Binder mutations at the surface of Golgi-associated plant pathogenesis-related protein 1

The target is Golgi-associated plant pathogenesis-related protein 1 from Neopterygii.

Target sequence: MGKSASKQFAEEVLRTHNEYRKKHQAPPLKLSSKLSREASRYAESLASTRILKHSVESSRGSCGENLAWASYDQPGKDVVDRWYDEVKQYNFNRPGFSSGTGHFTAMVWKSSNKLGIGKAIASDGSSFVVARYFPAGNITNQGHFENNVLPAKTAAPTS

Starting minibinder, the first template: VSRRHVRRLRPPLRSLTVRGFFAAAGLRPPGPGSRAAVFMEMDREEVPIRLRVVYADGTRAEATLEYTREEYERALR

Predicted starting complex, target first:
């Protein structure tokens, strides 16, 4: 029964998102069953073809979307940590979209409030993970990044 | 072999499979015992595809394939 492991995966992904969102002054996401079913269906499609591409839904702005592939079955925390690691490249003094930061900005986007999570294992043992966010983030119009991608809360300075 | 600011690598997109991305980057495919990951993001103008791998012998590599959105969408057809 993959349901218990799938539920554990989704809960771990959600919890890790919300830990990072708290650091960035964003309200917690809530897991959406509908969005998760859609994400799972899409992940299964990716796994069956081994083609990694964004969905039509995300391309037209109906939802935000983060994708990851790994050659192994990946723990939820590891996936989210890898997406979040892009924070190191984000310039909070020049808010906006830049290559290599879009996973981070999507996951901490303040106005997004729902998360959908799907994972599928391909026949070679690799995994495809789909995270979807609603409402969609990464809106490049003026004002949206600075209002939705906030710096981490005051923490001990790092040298 | 890590190059975070890799020059734009735009070999022909023959395959949107993970194996195809590793081949396009000039990296040997991950074999047994390797741990590899591919991340894809979408913006209005670009589709960067980031690859990371730790091979079984401990060797690490990463690459970025950068395509315009138009190039990426054309390859999908």
């Amino acid at each position: 029964m993959g349901k218990s492991a799938s539920k554990q995966f989704a809960e771990e992904v959600l919890r890790t998102h919300n830990e990072y969102r708290k650091k960035h002054q964003a309200p917690p996401l809530k897991l959406s069953s509908k969005l998760s079913r859609e994400a799972s269906r899409y992940a299964e499609s990716l796994a069956s073809t081994r083609i990694l591409k964004h969905s039509v839904e995300s391309s037209r702005g109906s939802c935000g979307e983060n994708l990851a592939w790994a050659s192994y079955d990946q723990p939820g925390k590891d996936v989210v940590d890898r997406w979040y690691d892009e924070v190191k490249q984000y310039n909070f003094n020049r808010p906006g979209f830049s290559s290599g930061t879009g996973h981070f900005t999507a996951m901490v986007w303040k106005s997004s409030n729902k998360l959908g999570i799907g994972k599928a294992i391909a026949s070679d043992g690799s995994s495809f993970v789909v995270a979807r966010y609603f409402p969609a983030g990464n809106i490049t119009n003026q004002g949206h990044f600075e209002n939705n991608v906030l710096p981490a809360k005051t923490a001990a300075p790092t040298s | 072999v890590s190059r975070r600011h890799v020059r734009r690598l735009r070999p022909p997109l023959r395959s949107l499979t993970v194996r195809g991305f590793f081949a396009a980057a000039g990296l040997r495919p991950p074999g047994p015992g390797s741990r590899a990951a591919v991340f894809m993001e979408m913006d209005r103008e670009e589709v960067p595809i980031r690859l990371r791998v730790v091979y079984a012998d401990g060797t690490r590599a990463e690459a970025t394939l950068e395509y315009t959105r138009e190039e990426y969408e054309r390859a999908l057809r």

All structures and binding effects described here come from computational prediction, not laboratory measurement.

Q: Does Met42Ser push the binder's predicted affinity up or down?

A: Neither, it seems, so the template stays. In this binder loop, methionine rests against target His54, whereas serine contacts target Glu65 and hydrogen-bonds to its backbone. Binder Met40 gains a backbone bond to target Leu67, while binder Arg44 loses its bond to target Thr140. The gains and losses may cancel.

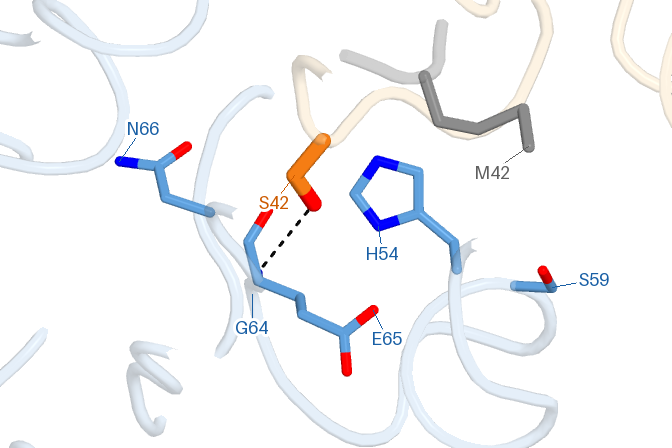
Met42Ser near target His54 and Glu65, with the old side chain gray, the new one orange and target residues blue. Here and below, any dashes link polar atoms that lie close in one sampled model; some don't hold up in repeat predictions, and the text doesn't count them.

Q: Is the Arg44Pro variant a poorer binder than the template?

A: No, it is predicted to be equivalent, and is set aside. The loop arginine touches and hydrogen-bonds to target Thr140, while proline finds no lasting partner. That interaction appears dispensable.

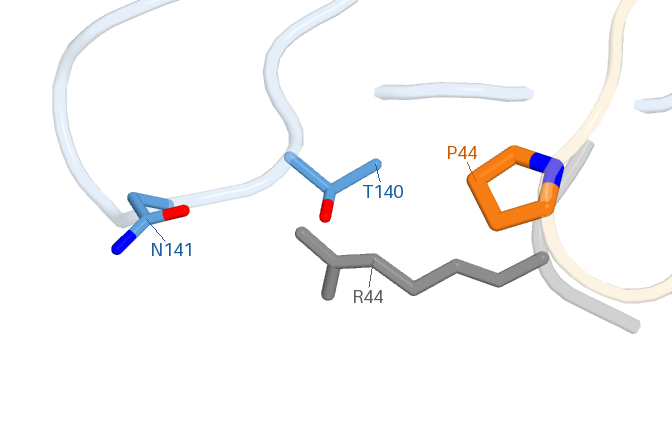
Arg44Pro beside target Thr140 and Asn141.

Q: What does Met42Leu do to binding?

A: It leaves modelled binding about unchanged, and the template stands. Leucine keeps the contact with target His54 and adds target Ser59. With serine also tolerated, position 42 seems undemanding.

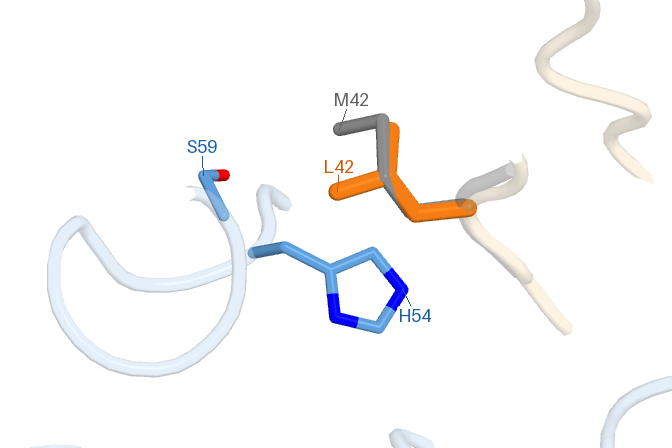
Met42Leu with target His54 and Ser59.

Q: Does Val38Lys move affinity up or down?

A: Down, in the prediction, so valine stays. From the binder's first strand, it nestles against target Leu52 and Trp69 and pairs with the Trp69 backbone. The lysine variant cannot be placed reliably on the target, so its contacts are unknown. A long, charged side chain probably suits this hydrophobic patch poorly.

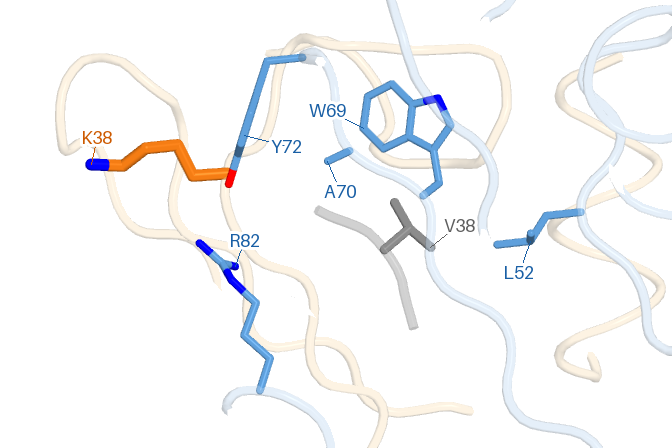
Val38Lys, overlaid on the template's pose, with target Leu52 and Trp69.

Q: Does the Met40Val variant bind less well than the template?

A: No, it is expected to bind about equally, and is not adopted. The shorter side chain on the first strand still reaches target Leu52 but lets go of Lys53 and His54. Backbone hydrogen bonds to target His54 and His103 survive, and binder Tyr72 gains one to target Leu52, which may help compensate.

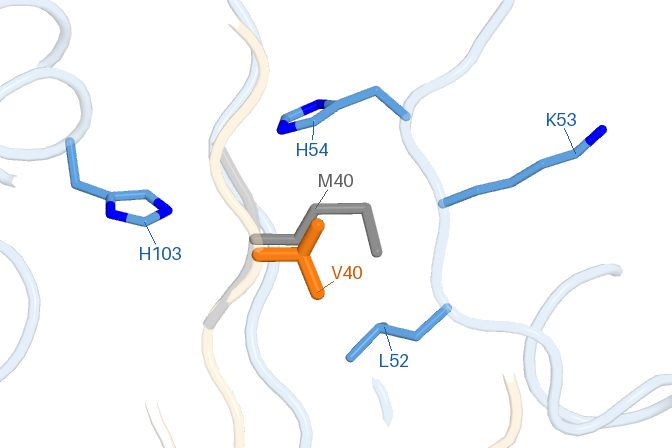
Met40Val among target Leu52, Lys53, His54 and His103.

Q: How does Leu16Tyr affect binding?

A: Predicted binding is much the same, and leucine remains. This loop position loses its contact with target Ile51 but keeps its backbone hydrogen bond with target Leu52, an interaction either residue can supply.

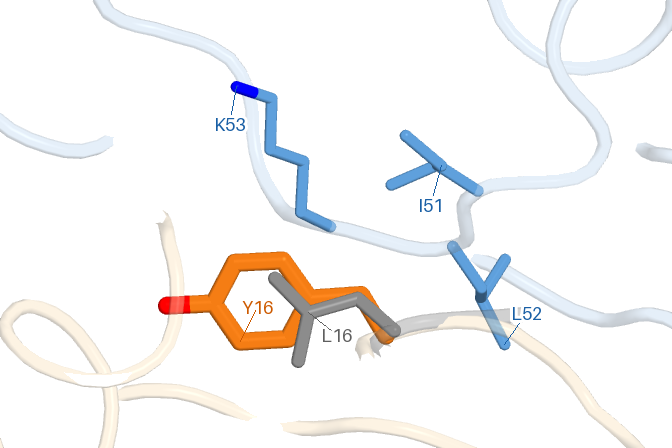
Leu16Tyr alongside target Ile51, Leu52 and Lys53.

Q: Would you expect Arg50Asn to raise or lower affinity?

A: Neither, by the prediction, so the template holds. Arginine on the binder's second strand forms a salt bridge with target Glu86, while asparagine only grazes target Glu86, Gly100 and His103. The bridge seems to add little, perhaps because pairing charges costs them favorable contact with water.

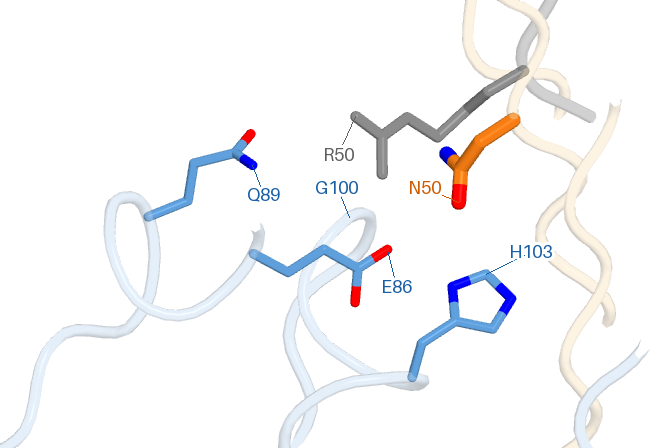
Arg50Asn with target Glu86, Gly100 and His103.

Q: Is the Ala37Gly variant a weaker binder than the template?

A: No, it is computed to be comparable, and alanine is retained. Both residues merely brush target Trp69 and Ala70 from the first strand. Binder Phe39 loses contact with target Trp83, at no evident cost.

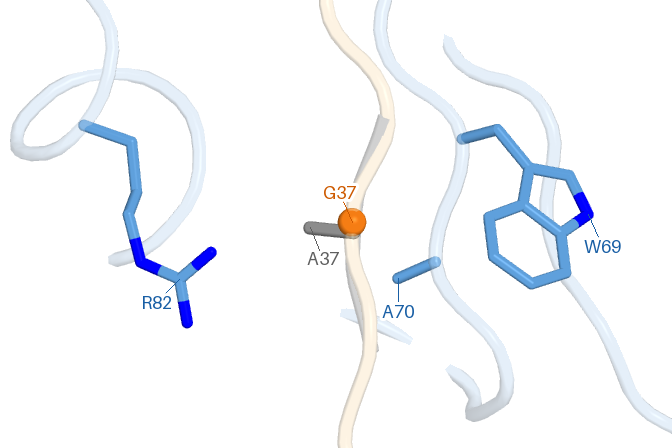
Ala37Gly near target Trp69, Ala70 and Arg82.

Q: Explain what Glu46Gln does to binding.

A: It makes no clear predicted difference and is not kept. This second-strand position trades a faint contact with target Ser99 for one with target Phe97, so its charge appears unimportant.

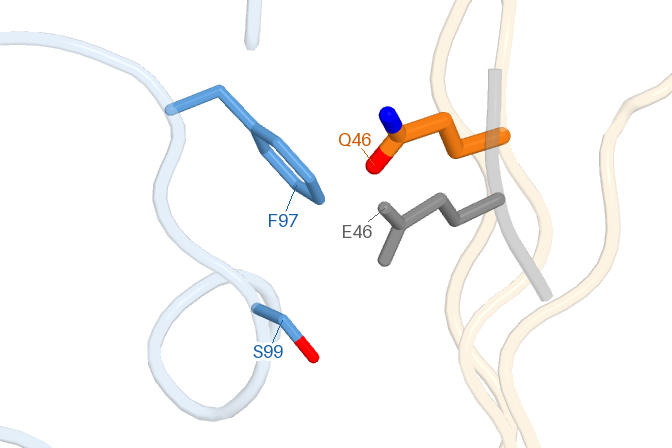
Glu46Gln beside target Phe97 and Ser99.

Q: Which way does Arg14Gly push affinity?

A: In neither direction, as modelled, and the template is unchanged. Neither residue makes sustained contact with the target from this loop, which fits the outcome.

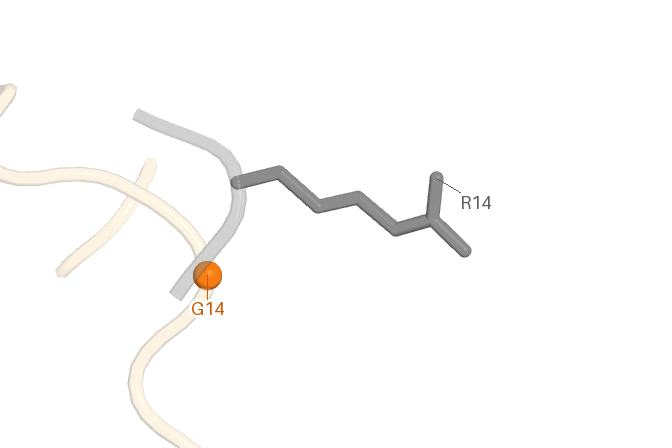
Arg14Gly, with no target residue near enough to draw.

Q: Is the Glu41Thr variant a poorer binder than the template?

A: No, it is predicted to be a far better one, and it becomes the template. The loop glutamate hydrogen-bonds to the backbone of target Gly100 and Gly102, but sits close to the like charge of target Glu86. Neutral threonine lies against target Gly102 and His103, hydrogen-bonds to target Asn66 and the Glu65 backbone, and bonds through its own backbone to target His54 and His103. Binder Met40 exchanges its backbone bond to target His54 for pairing with target Leu67, and binder Ala37 settles against target Ala70. Relief of charge repulsion, with a better-seated strand, plausibly explains the gain.

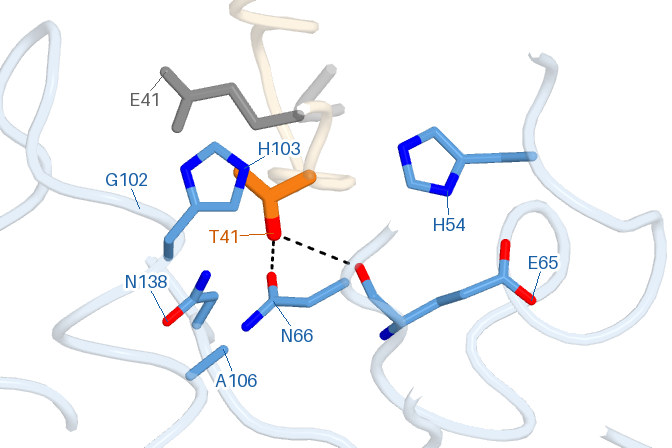
Glu41Thr among target His54, Glu65, Asn66, Gly102 and His103.

Q: What does Phe21Asn do to binding?

A: It severely impairs predicted binding and is rejected. The ring, on the binder's first helix, covers target Leu52, whereas small, polar asparagine makes no stable contact. Binder Leu16 also loses its backbone bond to Leu52. Phenylalanine likely both shields the hydrophobic target residue and steadies the adjacent binder loop.

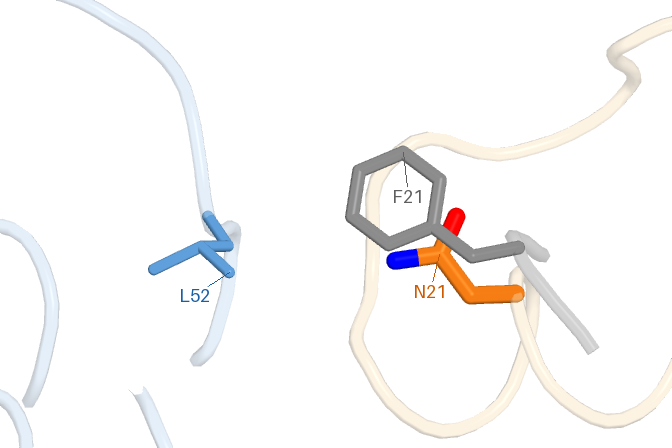
Phe21Asn with target Leu52.

Q: Does Thr41Tyr send affinity up or down?

A: Apparently neither, in the model, so threonine stays. Tyrosine keeps contact with target Gly102 and His103, leans on target Glu65, and replaces threonine's hydrogen bonds with one to target Asn138. That such different neutral residues perform alike suggests that removing glutamate's charge matters more than any particular bond.

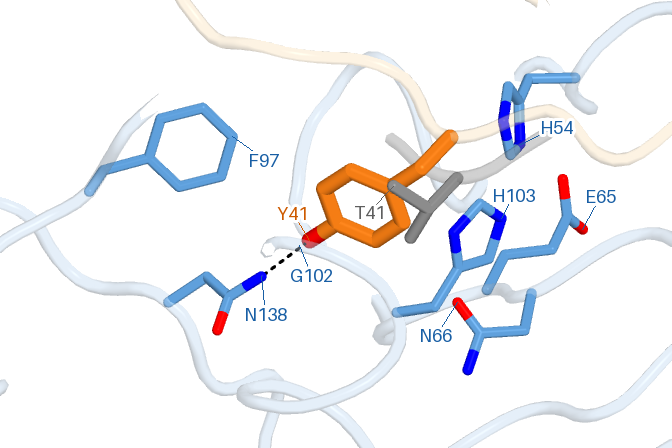
Thr41Tyr amid target Glu65, Gly102, His103 and Asn138.

Q: Is the Met40Leu variant a poorer binder than the template?

A: Yes, it is predicted to be poorer, and methionine is kept. Methionine now spans target Leu52, Lys53, His54 and Leu67. Leucine preserves the backbone bonds, but its side chain reaches only Leu52, and binder Thr41 loses its bond to target Glu65. Valine is tolerated in the earlier template despite also giving up Lys53 and His54, so methionine's flexible reach may matter chiefly once Thr41 is present and the strand lies against target Leu67.

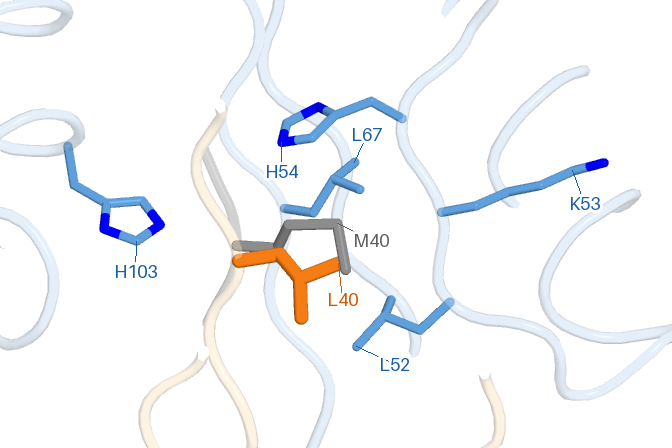
Met40Leu with target Leu52, Lys53, His54 and Leu67.

Q: Explain what Asp43Ser does to binding.

A: It greatly enhances predicted binding, and the template becomes Glu41Thr+Asp43Ser. Both loop residues touch target Phe97, and the new contacts arise around them. Binder Met42 meets target Ser58 and forms a backbone hydrogen bond to target Asn138, while binder Pro48 comes against Phe97. A small, uncharged residue is probably easier to bury beside the aromatic ring, letting the loop fit more closely.

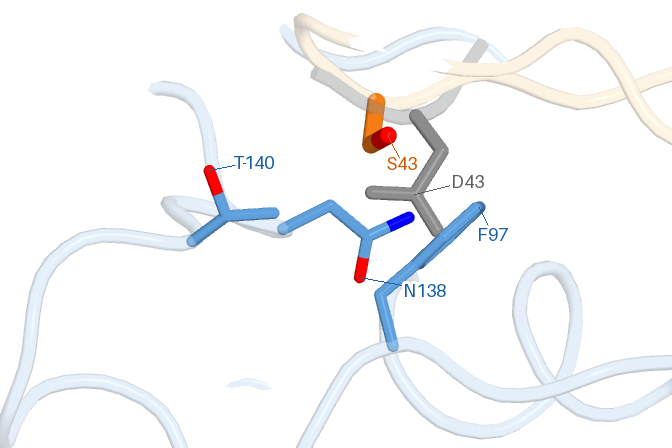
Asp43Ser near target Phe97, Asn138 and Thr140.

Q: Does Val18Pro push affinity up or down?

A: Up, according to the prediction, and the mutation joins the template. Both residues sit against target Trp69, and binder Glu66 loses a hydrogen bond to target Gly100, so the contacts do not explain the gain. Proline often suits the start of a helix and may stiffen the binder's first helix here.

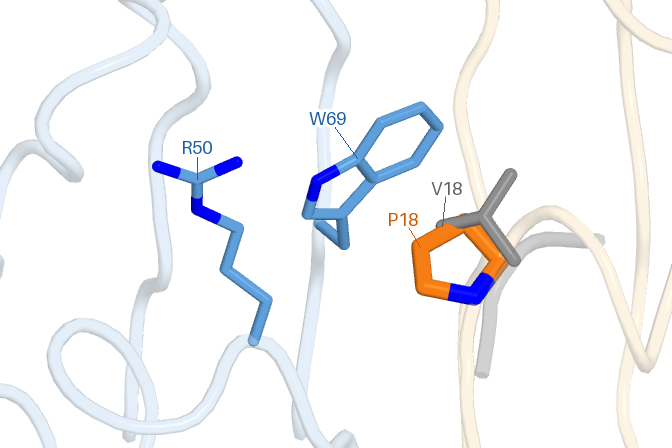
Val18Pro beside target Arg50 and Trp69.

Q: Does the Val47Thr variant bind less well than the template?

A: Yes, it is expected to bind far less well, and is discarded. Valine on the second strand only skims target His54, and threonine has no persistent contact, which hardly accounts for so large a loss. The two are similar in shape, so the polar hydroxyl may disturb the binder's own packing.

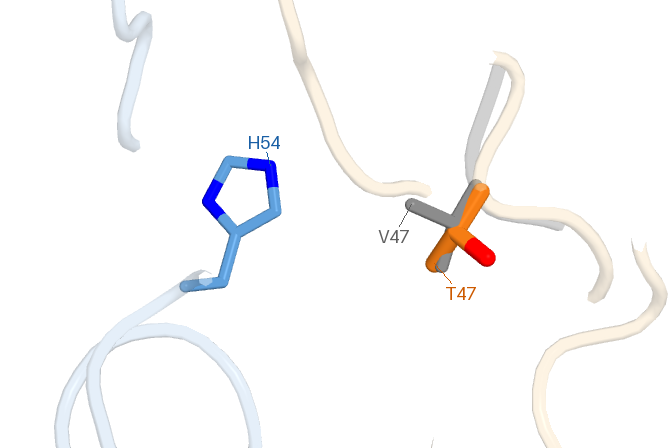
Val47Thr with target His54.

Q: What effect does Ala37His have on binding?

A: It leaves computed binding about level, and alanine stays. Histidine keeps the contact with target Ala70 and adds packing and hydrogen bonds with target Tyr72 and Arg82. However, binder Phe39 parts from target Ala68, and binder Arg50 loses its bond to the target Arg82 backbone, possibly offsetting those additions.

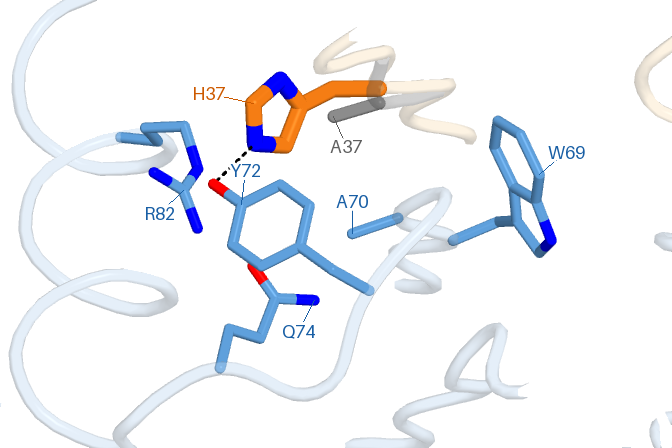
Ala37His among target Ala70, Tyr72 and Arg82.

The best design overall is Val18Pro+Glu41Thr+Asp43Ser, predicted to bind far better than the start, with a confidently modelled interface.

Its sequence: VSRRHVRRLRPPLRSLTPRGFFAAAGLRPPGPGSRAAVFMTMSREEVPIRLRVVYADGTRAEATLEYTREEYERALR

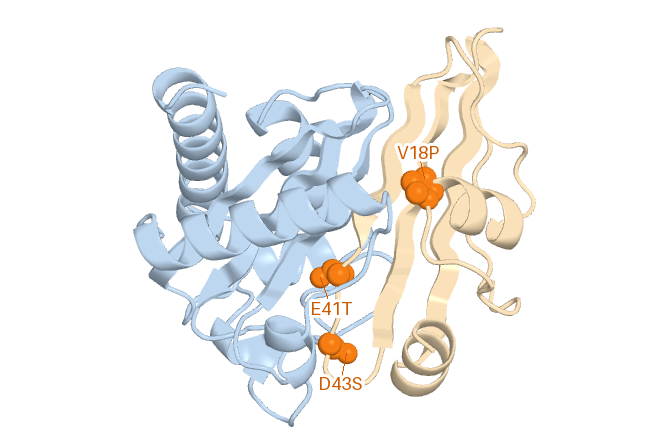
The whole final complex, with the target pale blue, the binder pale orange and the side chains of Val18Pro+Glu41Thr+Asp43Ser as orange spheres.

The predictions favor a binder whose first strand pairs, through the backbone of Ala36, Val38 and Met40, with target Ser71, Trp69 and Leu67. Around it, target Leu52 and Trp69 call for hydrophobic cover: phenylalanine at binder position 21, valine at 38, proline in preference to valine at 18 and, with Thr41 present, methionine over leucine at 40. Binder Phe39 also lies against target Ala68, Arg82, Trp83 and His103, although no trial tests it.

In the loop that follows, the predictions favor neutral side chains: threonine or tyrosine at binder position 41, against target Gly102 and His103, and serine at 43, beside target Phe97. Binder positions 14, 16, 37, 42, 44, 46 and 50 tolerate the replacements tried, without clear benefit. The choices to avoid, as modelled, are acidic residues at 41 and 43, and polar or charged replacements for binder Phe21, Val38 and Val47, even though the last scarcely meets the target.